Tuning a nanobody against a RelE/ParE family toxin

The starting design is a nanobody whose three binding loops, the CDRs, rest against a largely helical, positively charged face of a bacterial RelE/ParE family toxin from a type II toxin-antitoxin system. Every statement about binding here comes from a prediction, with structures and outcomes alike computed rather than measured.

Toxin sequence: MADRRPNYKVLPLPIVQKWATKKLSTAQLREGIKLVRQLRFYPAVPDLKIERCGDGLKIDIEHSSIGQQGWLRAVFCVDEKSKTIYVVHLFWKKTNAILVADRVLADQRISALKHALTRGQKPWR

Starting nanobody: QVQLQESGGGLVQAGGSLRLSCTVSGRISDLSSMGWFRQAAGKGREFVAAMLLLNDRTYHTDSVKGRFTISKDSAKNTMYLQMNSLKPEDTAVYYCAHSEIFFLSDEPEDYANWGQGTQVTVSS

Folding the sequences together gives this model.
């Protein structure tokens, strides 16, 4: 097997980390980590369906067996300077189309993140 | 900068107990996680246990479940691994590690900071 090196570090925003810790079981966190970790090899991630979502990208975690309460959707953006993928929003998928409120929230977080990164500031504590 | 220092290793007979400590110097976020890994001679680093600092959720690898317990004392900035019912196959250098994210990960590459290790030797 060829030795494959990741292209990116994946870092969920603190508010996303708090949500996941509060809403997901230990088993769900462990399974969800495996899927999010695949993003380290972005864009060579054939098992993930990545679509544009406003100013960012989204993935659906529909067949990973994450949680009995439904499917998760993650919105992320890529910062090429730091080789970091920031997960800006994580929420229960209710429909195939992203709800306007979720898209707006994700775009607001991406805008704030890009502003902070442009100034050399660390995104959110 | 975050620095980690393990202590508490040593020689112990099978069936005995040891408590490892990992002292953290520097500041780490409650939104992060810590773990214990071990490395036997000639092998790669093997996951032992991890915990989320925010709510103390833990995960232990199957071979140590019920025998080892990860815990912390936030006032002392110290994480522990209580190891009971030790077996010769537990012989290894034990490392503590810190990750900036909340993952209960069993993969070494998810951990950014590592201690220097402490030897645990379990004799028959």
């Amino acid at each position: 097997m060829a030795d494959r090196r990741p292209n990116y570090k994946v870092l969920p925003l603190p508010i996303v980390q708090k949500w996941a810790t509060k809403k997901l079981s230990t088993a769900q966190l462990r399974e969800g980590i495996k899927l999010v970790r695949q993003l380290r090899f972005y864009p060579a991630v054939p098992d993930l369906k990545i679509e544009r979502c406003g100013d960012g990208l989204k993935i659906d975690i529909e067949h990973s067996s994450i949680g009995q309460q439904g499917w998760l959707r993650a919105v992320f953006c890529v910062d090429e300077k730091s080789k970091t993928i920031y997960v800006v929003h994580l929420f229960w998928k209710k429909t195939n189309a992203i709800l306007v409120a979720d898209r707006v929230l994700a775009d607001q977080r991406i805008s704030a993140l890009k502003h902070a990164l442009t100034r050399g500031q660390k995104p959110w504590r | 900068q975050v620095q980690l220092q393990e202590s508490g290793g040593g020689l112990v007979q099978a069936g005995g107990s040891l408590r490892l400590s990992c002292t953290v110097s520097g500041r780490i976020s409650d939104l992060s996680s810590m773990g214990w890994f071990r490395q036997a001679a000639g092998k790669g680093r093997e996951f032992v246990a991890a915990m989320l600092l925010l709510n103390d959720r833990t995960y232990h690898t199957d071979s140590v479940k019920g025998r080892f317990t990860i815990s912390k004392d936030s006032a002392k900035n110290t994480m522990y691994l209580q190891m009971n019912s030790l077996k010769p196959e537990d012989t290894a250098v034990y490392y503590c590690a810190h990750s900036e994210i909340f993952f209960l990960s069993d993969e070494p590459e998810d951990y950014a900071n590592w201690g220097q290790g402490t030897q645990v030797t379990v004799s028959s």

Numbering is sequential along each chain, not by an antibody scheme. In the nanobody's CDR1, L31 lies against toxin P14 and K18. In CDR2, R57 hydrogen-bonds to the toxin's backbone and Y59 to its R30. CDR3 supplies hydrophobic residues at 101 to 104, followed by acidic ones facing toxin R30, R37 and R40. All swaps are in the nanobody, and each step builds on the baseline, the best design so far.

What do R57W, E100S and F102L do together? Predicted affinity falls. R57 loses the side chain suited to bonding with the backbone of toxin T21 and L24, while F102 gives up its ring against toxin P12, Q17, A20 and L29. The variant cannot be placed reliably, so the cause stays uncertain.

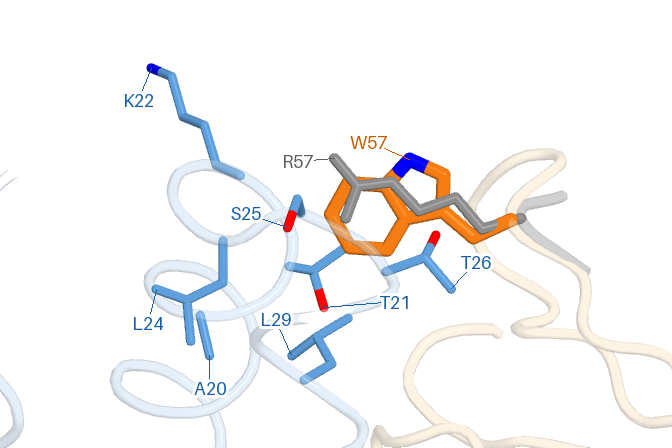
R57W overlaid on the earlier pose near toxin T21 and L24, with the old side chain gray, the new one orange and toxin residues blue. In every panel, a dashed line is a polar contact in that particular model; the text goes by what most predictions agree on, which may be fewer bonds.

How about F102Y with F103R? This lowers predicted affinity, and no dependable pose emerges. Both swaps add polarity to hydrophobic contacts, and arginine probably suits toxin I33 less well than F103 does.

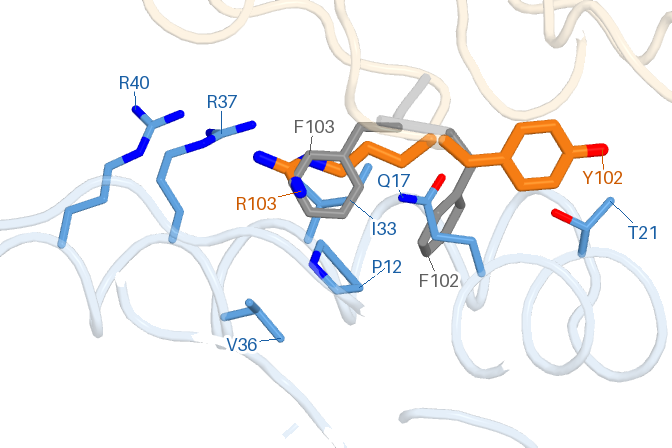
F102Y and F103R overlaid on the earlier pose, with toxin P12, I33 and R37.

Does N55L with D110Y help? No, predicted affinity drops. N55 only grazes toxin T21, whereas D110 forms salt bridges with toxin R37 and R40. The lost charge is the likelier cause, though the new contacts are unresolved.

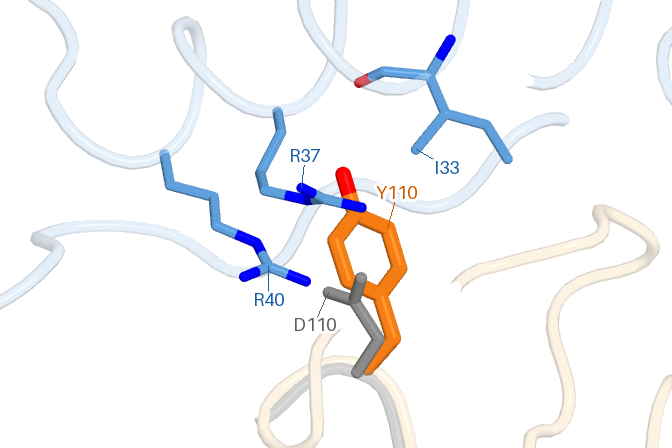
D110Y overlaid on the earlier pose beside toxin I33, R37 and R40.

What does L54R do alone? Predicted affinity rises, making this the baseline. Leucine hardly reaches toxin T21, while arginine lies against toxin K18. Added packing may outweigh the repulsion between two positive charges, but the contacts do not fully explain the gain.

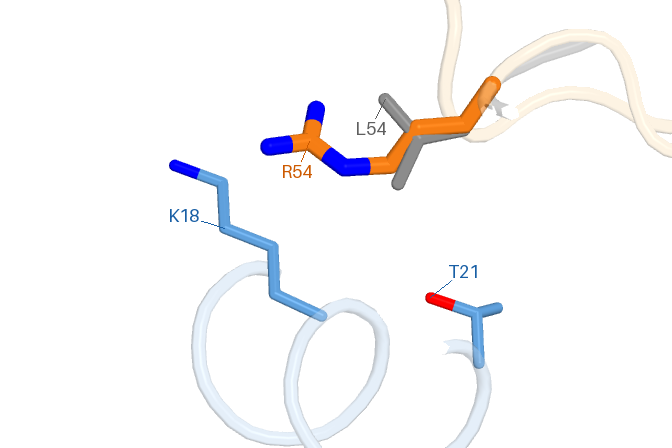
L54R beside toxin K18 and T21.

What follows from L31D and F103P? Predicted affinity rises again, and both are kept. L31 packs against toxin P14, Q17 and K18; aspartate retains the K18 contact and hydrogen-bonds to T21 and, through its backbone, Q17. Proline preserves F103's current contacts with toxin Q17 and T21 and adds L29, perhaps also stiffening CDR3. Either swap could be responsible.

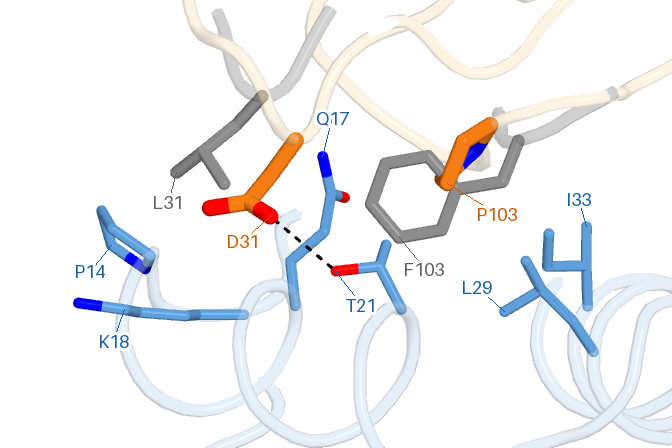
F103P and L31D among toxin P14, Q17, K18, T21 and L29.

How does R57W fare alongside I101V? Predicted affinity falls sharply, leaving no trustworthy pose. Tryptophan is unlikely to reproduce arginine's hydrogen bonds to the toxin backbone, and valine offers less surface to toxin L11 and P12.

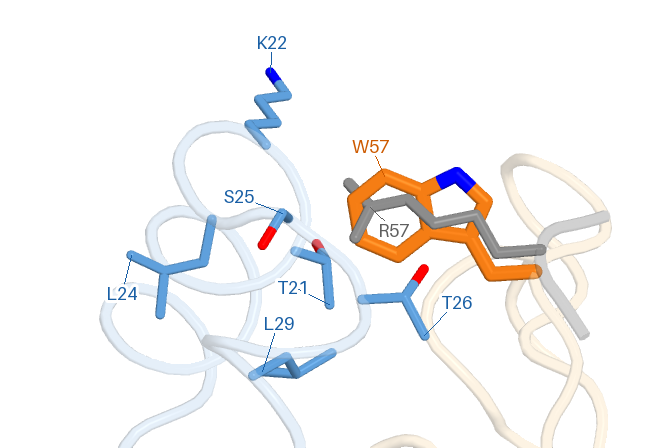
R57W near toxin T21, L24 and S25.

What about L52Y with D56G? The pair raises predicted affinity and joins the baseline. L52 touches only toxin T21, but tyrosine spans Q17, K18 and T21 and hydrogen-bonds to the K18 backbone. Nanobody N55 gains a hydrogen bond to toxin T21 as D31 loses both of its own. Position 56 makes no steady contact either way, although glycine could help the loop bend.

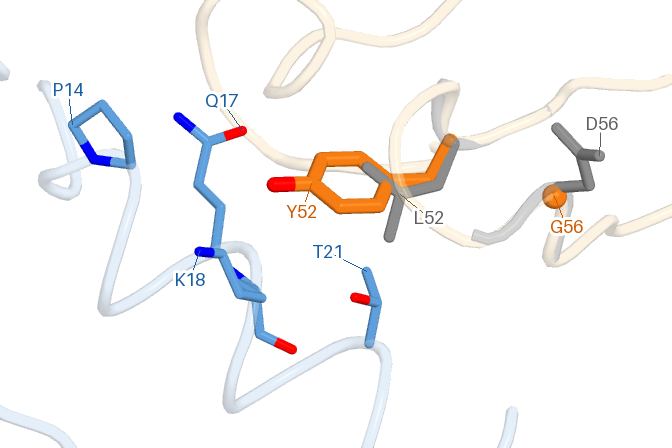
L52Y and D56G near toxin Q17, K18 and T21, with the old nanobody overlaid on the new pose.

Where do Y52M, E109W and D110N lead? To a steep fall in predicted affinity. The new arrangement is uncertain, but the step removes the tyrosine ring and the charges behind two salt bridges, E109 to toxin R40 and D110 to toxin R37.

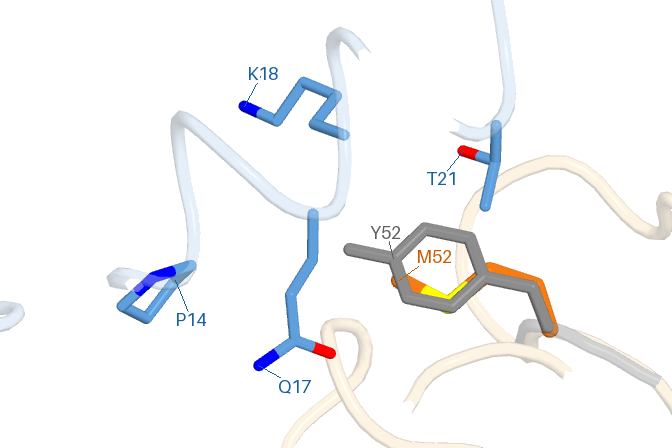
Y52M overlaid on the earlier pose beside toxin Q17, K18 and T21.

What happens with D31T, Y59P and E109Q? Predicted affinity falls. Position 31 shifts from toxin P14 to K18. Proline scarcely reaches toxin T26 and R30, where Y59 packs, and Q109 trades the salt bridge to toxin R40 for a hydrogen bond. Nanobody Y52 also loses some packing, so the cost may be spread around.

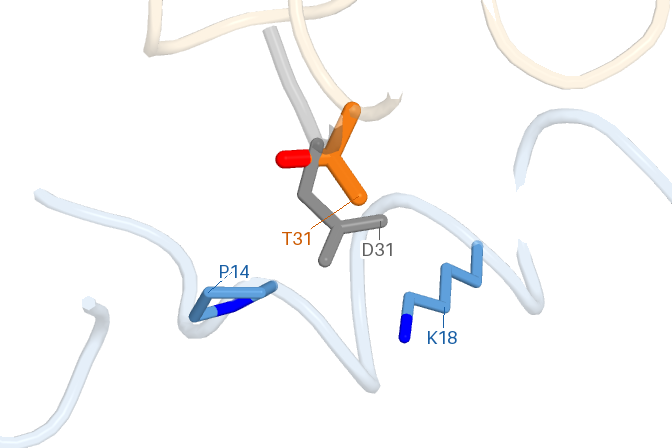
D31T beside toxin P14 and K18.

And Y52L, F102D and E109D? Predicted affinity plunges, with no reliable pose. F102 by now nestles among toxin V10, P12, I33, V36 and R37, a mostly hydrophobic patch where burying aspartate should be costly. Undoing Y52 and shortening the acid that reaches toxin R40 may add to the loss.

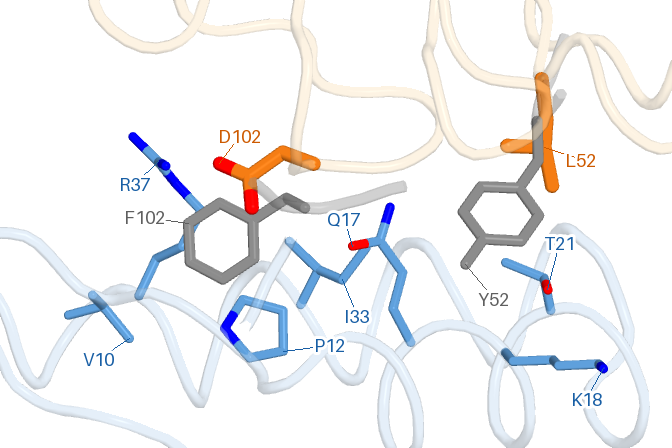
F102D and Y52L with toxin V10, P12, K18, T21 and I33.

Does R57G with Y59R change things? Yes, predicted affinity falls a long way. Glycine has no side chain to bond with the toxin backbone, and R59 would put a positive charge near toxin R30. Without a settled pose, both explanations remain inferences.

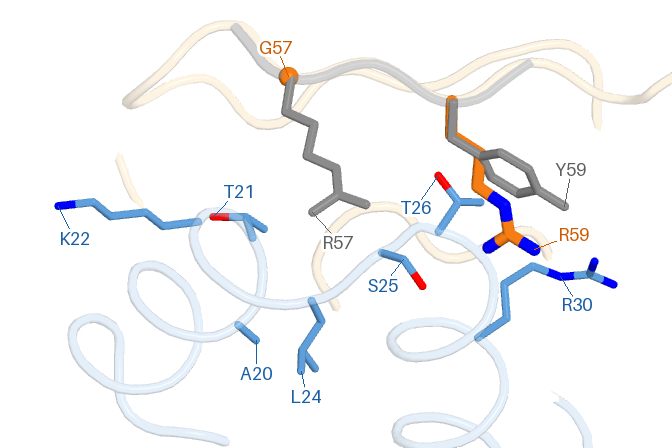
R57G and Y59R overlaid on the earlier pose near toxin T21, L24, T26 and R30.

What comes of Y52N, I101L and L104F? A large drop in predicted affinity, and no clear placement. Asparagine probably cannot cover the helix as tyrosine does, while the other swaps reshape side chains that fit against toxin L11 and L29.

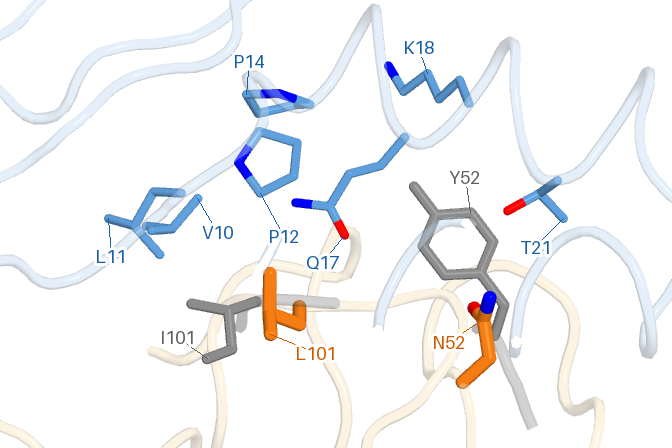
I101L and Y52N with toxin L11, Q17, K18 and T21.

How do R57V and Y59Q perform? Predicted affinity falls steeply. In the baseline, R57 hydrogen-bonds to toxin T21, L24 and T26, and Y59 to toxin R30. The new contacts are unknown, but valine's side chain cannot make such bonds.

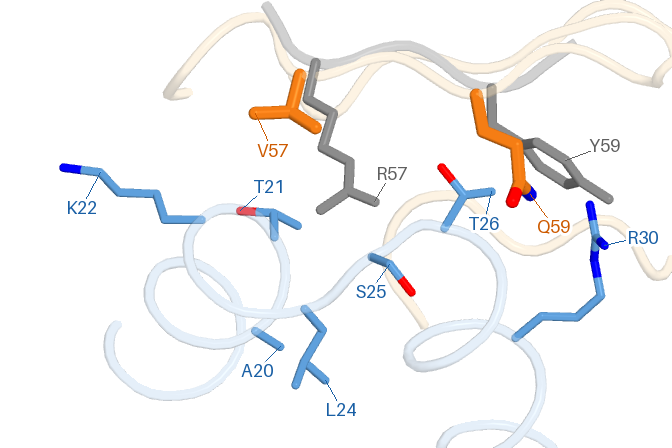
R57V and Y59Q near toxin T21, L24, T26 and R30.

What if Y52T comes with I101W? Predicted affinity is much lower. Tryptophan extends position 101's contact from toxin L11 to P12 and W124, but T52 merely brushes toxin T21. The extra packing apparently cannot make up for losing tyrosine's hold on the helix.

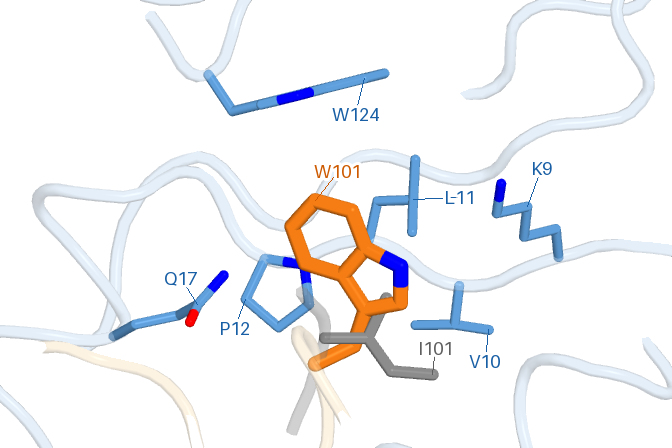
I101W among toxin L11, P12 and W124.

What do Y59Q, D106E and E107Q bring? Predicted affinity rises, and all three are kept. Q59 stays against toxin T26 but releases R30. The longer E106 keeps the salt bridge to that arginine and now packs against it too, a plausible source of the gain. Q107 still rests on toxin R37. Since Y59Q is tolerated here, R57V looks the likelier culprit in their earlier pairing.

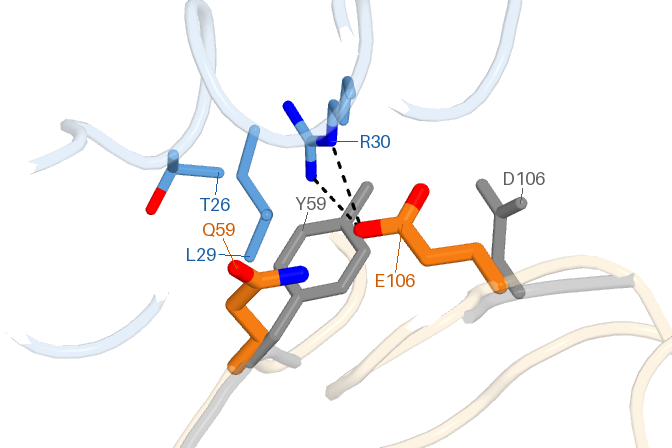
Y59Q and D106E beside toxin T26, L29 and R30.

How does N55G with D110L turn out? Predicted affinity falls heavily, so the baseline stands. No pose is dependable, but the swaps remove the groups behind a hydrogen bond to toxin T21 and a salt bridge to toxin R37.

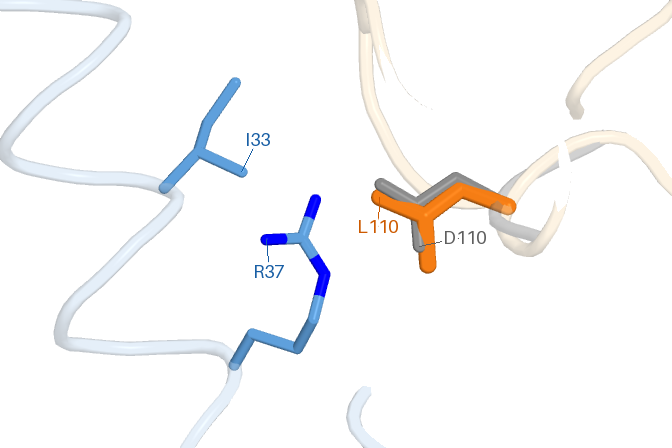
D110L overlaid on the earlier pose near toxin I33 and R37.

The best design carries L31D, L52Y, L54R, D56G, Y59Q, F103P, D106E and E107Q. Its interface is confidently modelled, and its predicted affinity is far above the starting design's.

Final nanobody: QVQLQESGGGLVQAGGSLRLSCTVSGRISDDSSMGWFRQAAGKGREFVAAMYLRNGRTQHTDSVKGRFTISKDSAKNTMYLQMNSLKPEDTAVYYCAHSEIFPLSEQPEDYANWGQGTQVTVSS

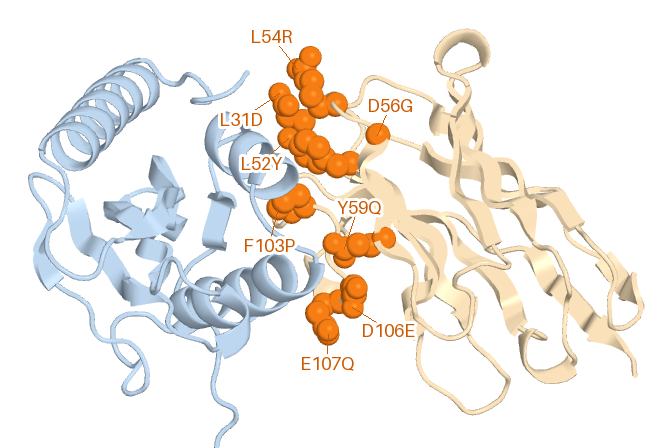
The final complex, with the toxin pale blue, the nanobody pale orange and side chains that differ from the start as orange spheres.

For this toxin, the predictions favor a binder that holds three areas. Around toxin Q17 to L24, they favor a broad aromatic side chain, tyrosine, at nanobody position 52 and arginine at 57 for backbone hydrogen bonds, supported by R54, N55 and P103. At the hydrophobic patch around toxin V10, P12 and I33, they favor phenylalanine at 102, with aliphatic side chains at 101 and 104. Opposite toxin R30 and R37, they favor acids: glutamate at 106 and aspartate at 110.

The swaps to avoid are those that shrink 52, replace the arginine at 57, make 102 smaller or more polar, or neutralize 110. Every step that includes one lowers predicted affinity, though each comes with other swaps, so the advice rests on recurring patterns rather than isolated tests.